Client: The site poses a mixed chemical problem. Greasy side chains (Phe92, Leu94, Tyr124) lie close to acidic ones (Asp76, Glu103), with loop backbone exposed between them. A binder has to cover the grease, answer the charge and satisfy the backbone at once. The target is a transcobalamin-like C-terminal domain-containing protein from Bacillaceae, and the binder is a nanobody. Numbering runs sequentially along each chain as shown, not by an antibody scheme.

Target sequence: MKKWLFSFLVVLVMLTGCANDGEGASSEVTDPIDVDIIISLDNDAERLVDETLTVNDGANLLEVLTDEYDIEKTADGFIQSIEGHAQTSSAFWLFDVNGAPSEVGAGDVELSDGDDIHFDLHEYEG
Starting nanobody: QVQLQESGGGLVQAGGSLRLSCAKSGRTFSIYLMGWFRQAPGKEREFVAAIFWKGGSTNYADSVKGRFTILRDKGMNTAYLQMNSLEPEDTAVYYCAAILINRETKKLSRFWGQGTQVTVSS

Predicted complex (target, then binder):
Amino acid sequence: MKKWLFSFLVVLVMLTGCANDGEGASSEVTDPIDVDIIISLDNDAERLVDETLTVNDGANLLEVLTDEYDIEKTADGFIQSIEGHAQTSSAFWLFDVNGAPSEVGAGDVELSDGDDIHFDLHEYEG
Amino acid sequence: QVQLQESGGGLVQAGGSLRLSCAKSGRTFSIYLMGWFRQAPGKEREFVAAIFWKGGSTNYADSVKGRFTILRDKGMNTAYLQMNSLEPEDTAVYYCAAILINRETKKLSRFWGQGTQVTVSS
Repeated sequence: MKKWLFSFLVVLVMLTGCANDGEGASSEVTDPIDVDIIISLDNDAERLVDETLTVNDGANLLEVLTDEYDIEKTADGFIQSIEGHAQTSSAFWLFDVNGAPSEVGAGDVELSDGDDIHFDLHEYEG
Repeated sequence: QVQLQESGGGLVQAGGSLRLSCAKSGRTFSIYLMGWFRQAPGKEREFVAAIFWKGGSTNYADSVKGRFTILRDKGMNTAYLQMNSLEPEDTAVYYCAAILINRETKKLSRFWGQGTQVTVSS
């Protein structure tokens, strides 16, 4: 009884919340989760984006980013520019998932509730 | 110390194939990401292909997808770029690139190979 009523209330709240989603990752959010997105420059010296997005559980990270931000990428999903800041021969867009470098590209990340995503463009010295 | 040892470049006729290799040496770092960029005369250096070392996921520039294949041999710390159906527009210096993780500090660092010339004649 309580589980079914709770499920109906969650669906109703999500529909109301979608109206205020701020043109985010999806026009219809039916299984909502919250993810934190940070997009920064120079080892977090400047944050271009620092926000929480409401998206569907299991949403594709690259699709969410492309819907929300200005992304330039290859058709295969290799990110070349975020918010007008392009990679160079020595500066790359890499990202962490929950504090650890991602083991896969953004197009292969499925989002879960409470995920903390941090993209940073900086020069990598060797 | 880290070295990226490149090999496999050269001159080939259009329609031909070449295989580049890039071997990482040294014990201080582990591989996070390996790949290739290329630079043709008078052009900017451009992305070609990359592979995530642990997960094995790959990405390609649109101009090479379907013709080039990036592979890894984890035991040899070596990446390979198999280049098939080569075109004159593929003529460039090809640079191995690696993002490595310092095993102690966990910090990421970027390393370039010295580059190898690939020339595709018509």

How far can the answers be trusted?

Consultant: The structures and the direction of every binding change are computed predictions, and no measurement has confirmed them. The starting design is the first baseline, and a variant replaces it only if it is predicted to bind better.

Client: Trial 1 pairs G55W in CDR2 with I99M in CDR3. Does the G55W/I99M variant show enhanced affinity over the baseline?

Consultant: No, predicted affinity is diminished, and the baseline stays. In the baseline, the binder's Gly55 sits lightly against the target's Glu103 and Val104, while Ile99 packs on Phe92 and Leu94. Neither new side chain is placed reliably. Tryptophan's bulk may crowd a spot that holds only glycine, but the two mutations can't be separated.

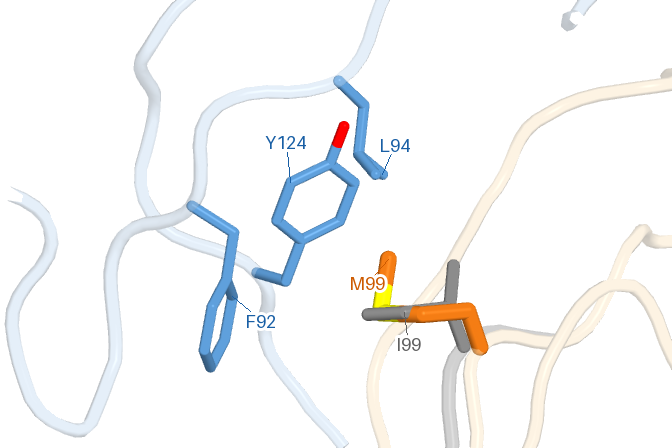
Close-up of I99M, with the old side chain in gray, the new one in orange and the target's Phe92, Leu94 and Tyr124 in blue. Throughout, dashed lines are the polar contacts of just the one model drawn; the text goes by what most predictions agree on, which may be fewer bonds.

Client: Trial 2 stays in CDR2 with G55P and S57N. Does this pair leave binding intact?

Consultant: No, it is predicted to impair binding badly, so the baseline is kept. Besides Gly55 near Glu103 and Val104, the baseline has Ser57 lightly touching the target's Val104, Gly105 and Asp108. The model gives no dependable position for Pro55 or Asn57. Proline stiffens the backbone, which may disturb this loop, though Asn57 could share the blame.

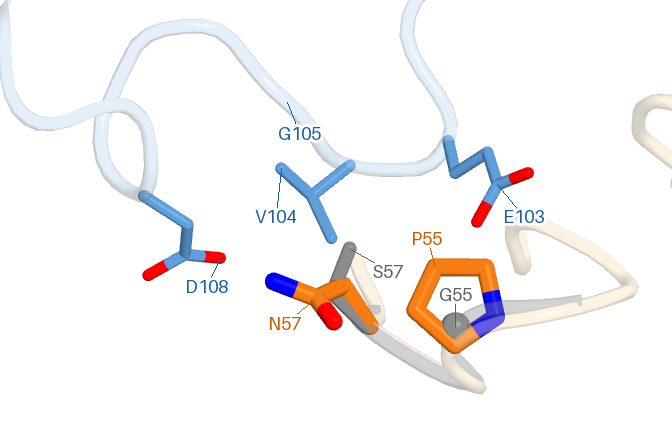
Close-up of S57N and G55P, laid onto the earlier design's pose, near the target's Glu103, Val104, Gly105 and Asp108.

Client: Trial 3 is a single mutation, S57D. Does it bind the target less well than the baseline?

Consultant: Yes, less well by prediction, and the baseline stands. Ser57 is small and neutral, beside the target's Val104, Gly105 and Asp108. Asp57 is larger and negatively charged, and its placement is uncertain. Repulsion from Asp108 is a likely cause, and here no second mutation confuses the picture.

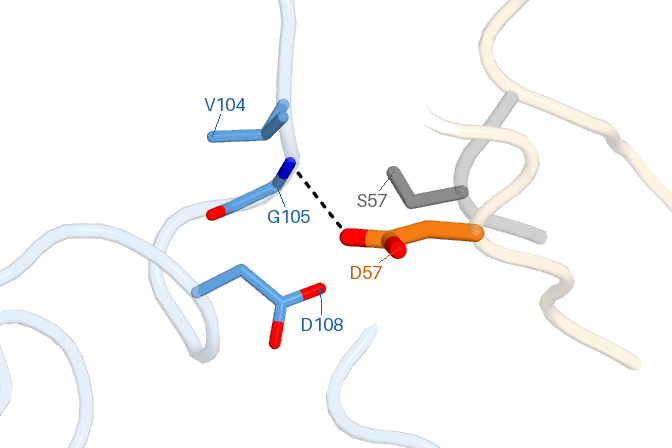
Close-up of S57D near the target's Val104, Gly105 and Asp108.

Client: Trial 4 puts phenylalanine at two positions, Y32F in CDR1 and K54F in CDR2. What is the predicted consequence for target engagement?

Consultant: Probably much weaker engagement, so the baseline doesn't move. Tyr32 packs on the target's Leu94, Pro101 and Ser102, and its side chain hydrogen-bonds to the backbone of Ser102. Lys54 forms a salt bridge with Glu103. Phenylalanine can make neither polar contact, which plausibly explains the loss, but the pair doesn't show which position matters more.

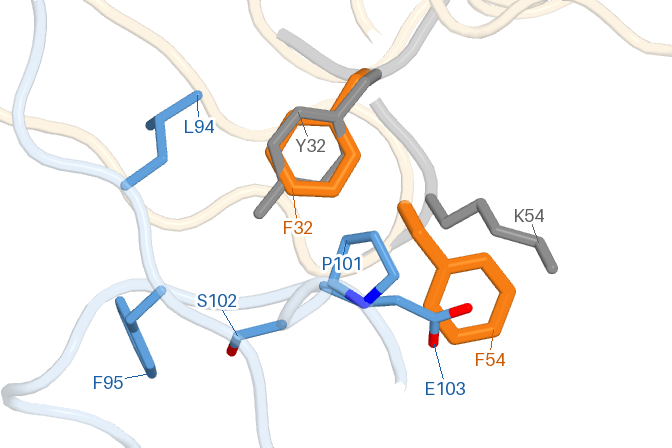
Close-up of Y32F and K54F near the target's Leu94, Phe95, Pro101, Ser102 and Glu103.

Client: Trial 5 is N59R, at the end of CDR2. Does N59R weaken the interaction between the binder and the target?

Consultant: Yes, the interaction is predicted to weaken, and the baseline remains. The side chain of Asn59 hydrogen-bonds to the backbone of the target's Asp76 and packs on Phe78. Arg59 has no trustworthy placement. A positive charge near Asp76 might sound attractive, but arginine is much larger than asparagine and probably can't reproduce its compact fit.

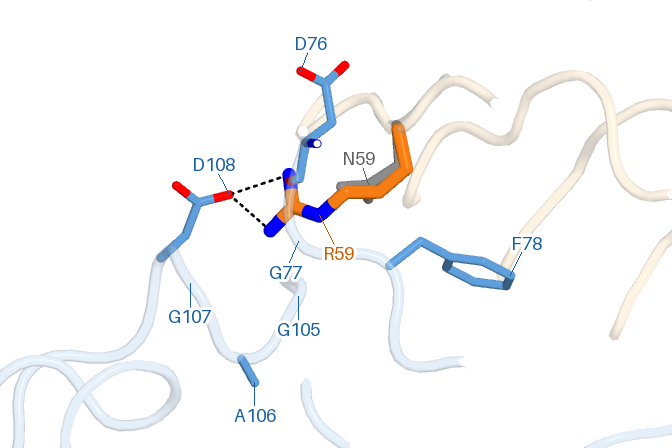
Close-up of N59R near the target's Asp76, Gly77, Phe78, Gly105, Ala106, Gly107 and Asp108.

Client: Trial 6 combines two CDR2 mutations, F52L and T58S. Can this variant out-bind the baseline?

Consultant: No, it is predicted to fall far short, and the baseline holds. Phe52 packs across the target's Glu103, Val104 and Gly105, whereas Thr58 only grazes Asp76. Neither replacement is confidently positioned. Leucine is greasy but smaller than phenylalanine and has no ring, so it may cover less surface. T58S can't be ruled out as a contributor.

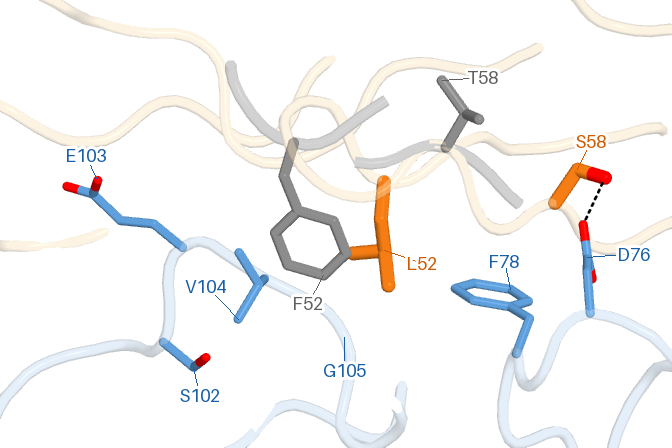
Close-up of F52L and T58S near the target's Asp76, Phe78, Ser102, Glu103, Val104 and Gly105.

Client: Trial 7 joins N59T with F111I in CDR3. Does the N59T/F111I variant show enhanced affinity over the baseline?

Consultant: No, diminished affinity is predicted, and the baseline is unchanged. Asn59 holds the backbone of the target's Asp76 and packs on Phe78, while the binder's Phe111 packs on Gly126. The poses of Thr59 and Ile111 are both unclear. Threonine is shorter than asparagine and may not reach as well, but the aromatic ring at 111 is lost too.

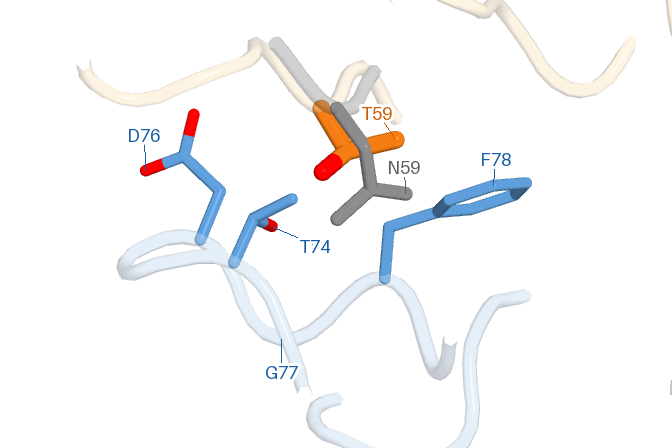
Close-up of N59T near the target's Thr74, Asp76, Gly77 and Phe78.

Client: Trial 8 is L108N, in CDR3. Does L108N leave binding intact?

Consultant: Yes, binding is predicted to be essentially untouched. That is a tie, so the baseline isn't replaced. Leu108 packs on the target's Tyr124, while Asn108 only brushes Leu94. The neighboring Arg110 also loses its side-chain hydrogen bond to the backbone of Tyr124. The contacts don't explain why these losses cost nothing, but leucine itself doesn't seem essential here.

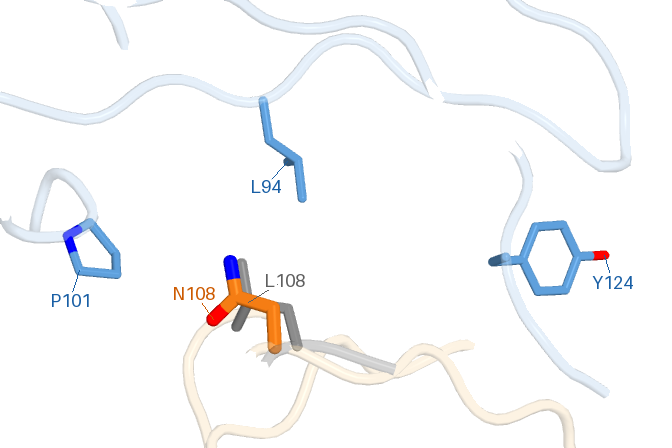
Close-up of L108N near the target's Leu94, Pro101 and Tyr124.

Client: Trial 9 pairs I99V with R110F, both in CDR3. Does this variant bind the target less well than the baseline?

Consultant: Yes, less well by prediction, and the baseline stays put. Ile99 packs on the target's Phe92 and Leu94. Arg110 packs on Ser90, Phe92 and Tyr124, hydrogen-bonds through its side chain to the backbone of Tyr124, and pairs backbone to backbone with Glu125 and Gly126. Neither Val99 nor Phe110 settles into a reliable pose, so the contacts don't say which mutation does the harm.

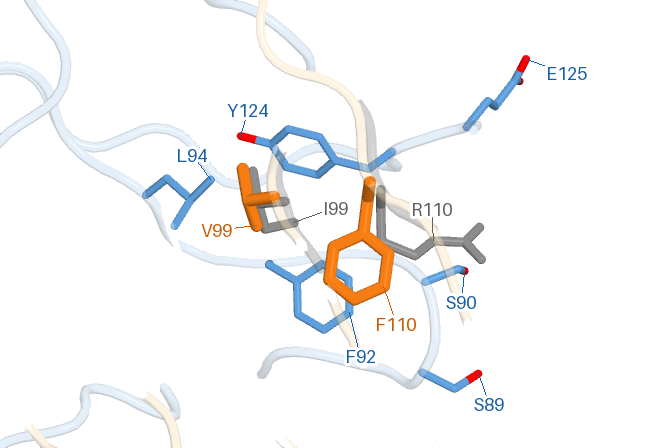
Close-up of R110F and I99V near the target's Ser89, Ser90, Phe92, Leu94, Tyr124 and Glu125.

Client: Trial 10 changes two CDR3 positions, L108R and R110Y. What is the predicted consequence for target engagement?

Consultant: Probably stronger engagement, so this variant becomes the baseline. Where Leu108 packed only on the target's Tyr124, Arg108 packs on Leu94 and Tyr124 and forms a salt bridge with Asp96. Tyr110 keeps Arg110's packing on Phe92 and Tyr124 and the backbone pairing with Glu125, but gives up contacts with Ser90 and Gly126. The new charge pairing is a plausible source of the gain, though R110Y may also help.

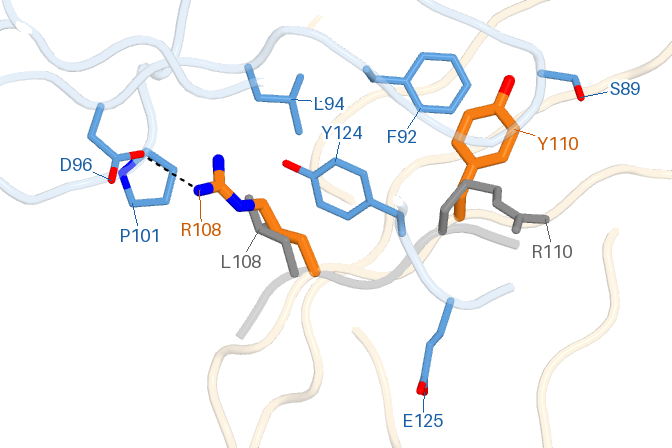
Close-up of R110Y and L108R near the target's Ser89, Phe92, Leu94, Asp96, Pro101, Tyr124 and Glu125.

Client: Trial 11 builds on that with Y32L and S57N. Does the pair weaken the interaction between the binder and the target?

Consultant: Yes, the model weakens it severely, and the new baseline stands. Tyr32 was packing on Leu94, Pro101 and Ser102 and bonding to the backbone of Ser102; Leu32 packs only on Glu103. Ser57 had been packing on Val104 and hydrogen-bonding to Asp108 and the backbone of Gly105, but Asn57 just skims Asp108. Backbone bonds from Gly55 and Tyr110 disappear as well. Leucine has no hydroxyl to replace tyrosine's polar contact, but the blame is shared.

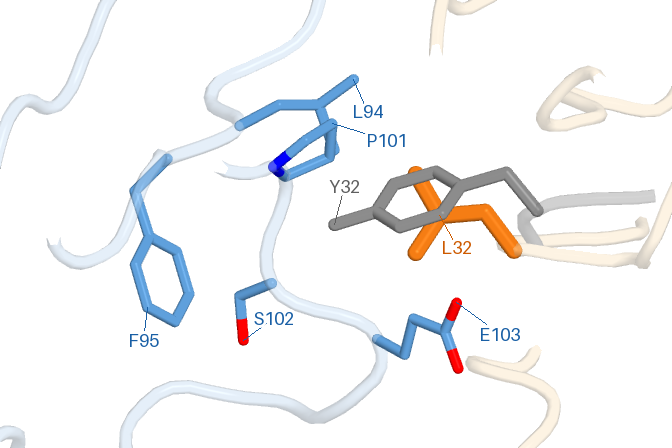
Close-up of Y32L near the target's Leu94, Phe95, Pro101, Ser102 and Glu103.

Client: Trial 12 is Y32D with K54R. Can it out-bind the baseline?

Consultant: No, it falls far short in the prediction, so the baseline is retained. The positions to replace are Tyr32, on the target's Leu94, Pro101 and Ser102, and Lys54, in its salt bridge with Glu103. Both new side chains are poorly resolved. Arginine keeps the positive charge, so the loss of tyrosine's ring is the likelier problem, but the pair doesn't prove it.

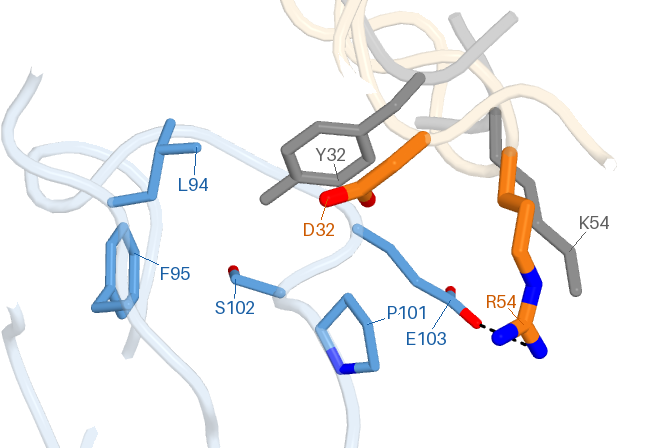
Close-up of Y32D and K54R near the target's Leu94, Phe95, Pro101, Ser102 and Glu103.

Client: Trial 13 takes F52H in CDR2 and R108K in CDR3. Does this variant show enhanced affinity over the baseline?

Consultant: No, affinity is predicted to be sharply diminished, and the baseline survives. Phe52 packs on the target's Glu103, Val104 and Gly105; Arg108 packs on Leu94 and Tyr124 and pairs with Asp96. Neither His52 nor Lys108 gets a convincing placement. Histidine is smaller and more polar than phenylalanine, which may cost packing. Lysine keeps the charge, so its share is unclear.

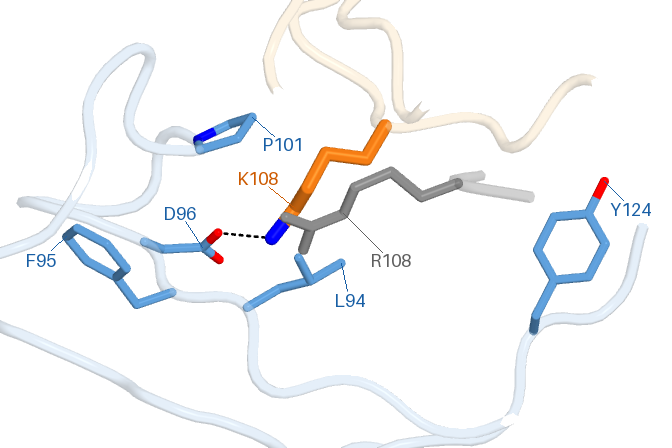
Close-up of R108K near the target's Leu94, Phe95, Asp96, Pro101 and Tyr124.

Client: Trial 14 is Y32W with G55P. Does it leave binding intact?

Consultant: No, it is predicted to impair binding heavily, and the baseline stays. Tyr32 packs on Leu94, Pro101 and Ser102 and bonds to the backbone of Ser102, while Gly55 pairs backbone to backbone with the target's Glu103. The model can't place Trp32 or Pro55 with confidence. Tryptophan is aromatic but bulkier, so it may not fit tyrosine's place; proline's rigidity is an equally good suspect.

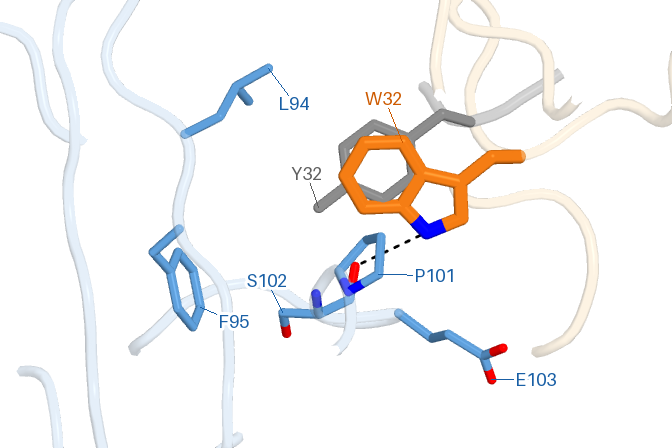
Close-up of Y32W near the target's Leu94, Phe95, Pro101, Ser102 and Glu103.

Client: Trial 15 has two CDR3 mutations, N102H and Y110L. Does this variant bind the target less well than the baseline?

Consultant: No, it is predicted to bind better, and it becomes the baseline. Residue 102 has no steady target contact as either asparagine or histidine. Tyr110 packed on Phe92 and Tyr124; Leu110 packs on both plus Ser90, and its backbone pairs with Gly126 as well as Glu125. Some contacts elsewhere are lost, including Arg108's packing on Leu94. A compact greasy side chain probably suits this patch, though N102H isn't excluded as a contributor.

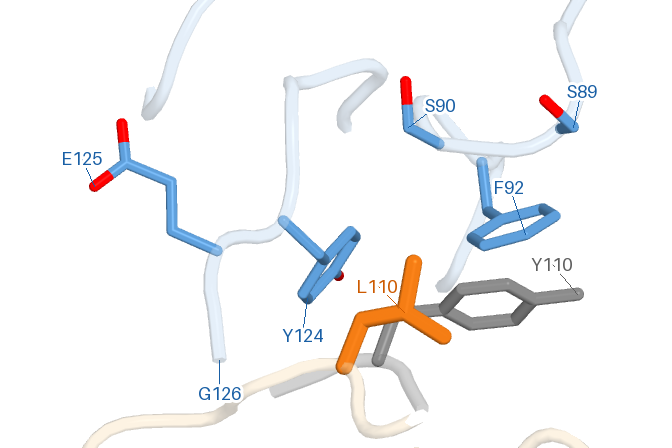
Close-up of Y110L near the target's Ser89, Ser90, Phe92, Tyr124, Glu125 and Gly126.

Client: Trial 16 is N59D with F111I. What is the predicted consequence for target engagement?

Consultant: Probably much weaker engagement, with the baseline left in place. Asn59 bonds to the backbone of the target's Asp76 and packs on Phe78, and Phe111 packs on Gly126. Both replacements lack a dependable pose. Asp59 is close to asparagine in size but brings a negative charge near Asp76, so repulsion is plausible. F111I may add to the damage.

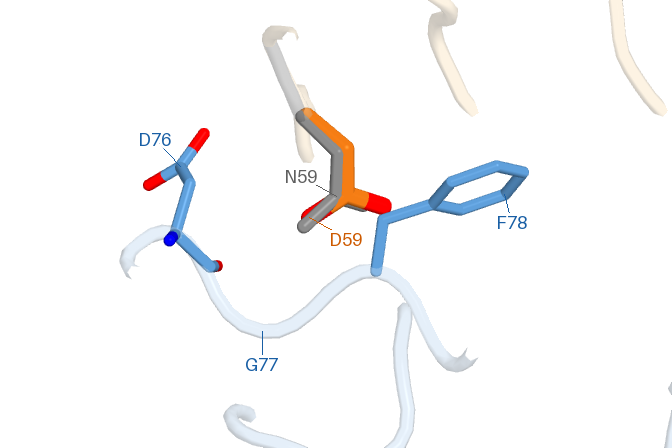
Close-up of N59D, laid onto the earlier design's pose, near the target's Asp76, Gly77 and Phe78.

Client: Trial 17 is L33I alone, in CDR1. Does L33I weaken the interaction between the binder and the target?

Consultant: No, the interaction is predicted to tighten, and this variant becomes the baseline. Ile33 packs on the target's Leu94 just as Leu33 did. Next door, the side chain of Tyr32 now hydrogen-bonds to the backbone of Phe95 instead of Ser102. The gain belongs to L33I, but one bond exchanged for another doesn't really explain it.

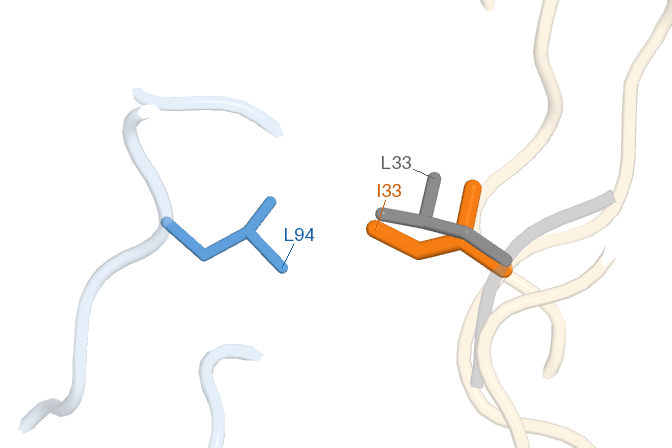
Close-up of L33I near the target's Leu94.

Client: That completes the trials. Which design is the overall best?

Consultant: The L33I variant, which also carries N102H, L108R and R110L relative to the start. Its predicted binding is far better than the starting design's, and its modelled interface is confident.

Final design: QVQLQESGGGLVQAGGSLRLSCAKSGRTFSIYIMGWFRQAPGKEREFVAAIFWKGGSTNYADSVKGRFTILRDKGMNTAYLQMNSLEPEDTAVYYCAAILIHRETKKRSLFWGQGTQVTVSS

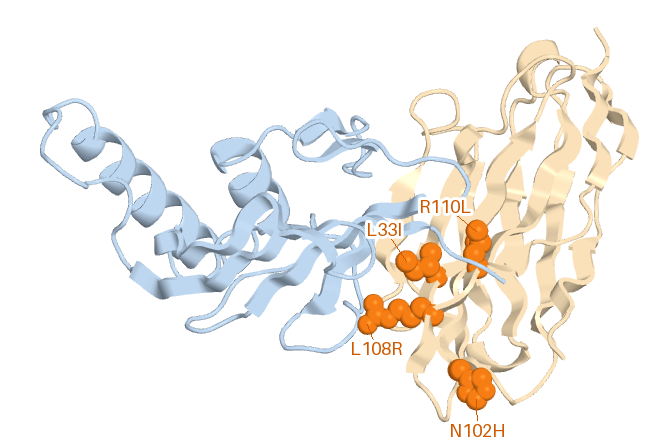
The whole final complex, with the target in pale blue, the binder in pale orange and the side chains that differ from the start as orange spheres.

Client: So what does this target want from a binder?

Consultant: The predictions favor greasy CDR3 side chains over the target's Phe92 and Tyr124: isoleucine at 99 and leucine at 110. Met99 and Val99 appear only in losing pairs. At 108 they favor arginine, facing Asp96; leucine and asparagine tie there, and lysine is unresolved.

In CDR1, keep Tyr32, which offers both a ring and a polar group. Phenylalanine, leucine, aspartate and tryptophan all accompany large predicted losses, though never alone. Isoleucine at 33 is favored on its own evidence.

In CDR2, keep Phe52 for packing, Lys54 for Glu103 and Gly55 for its small size, remembering that their replacements were only tested in pairs. Position 57 wants a small, neutral serine: aspartate alone is predicted to hurt. Position 59 wants asparagine: arginine alone loses, and threonine and aspartate lose alongside F111I, which also makes Phe111 worth keeping.

Above all, avoid adding negative charge near Asp76 or Asp108, and avoid bulk or rigidity where the CDR2 loop runs close to the target.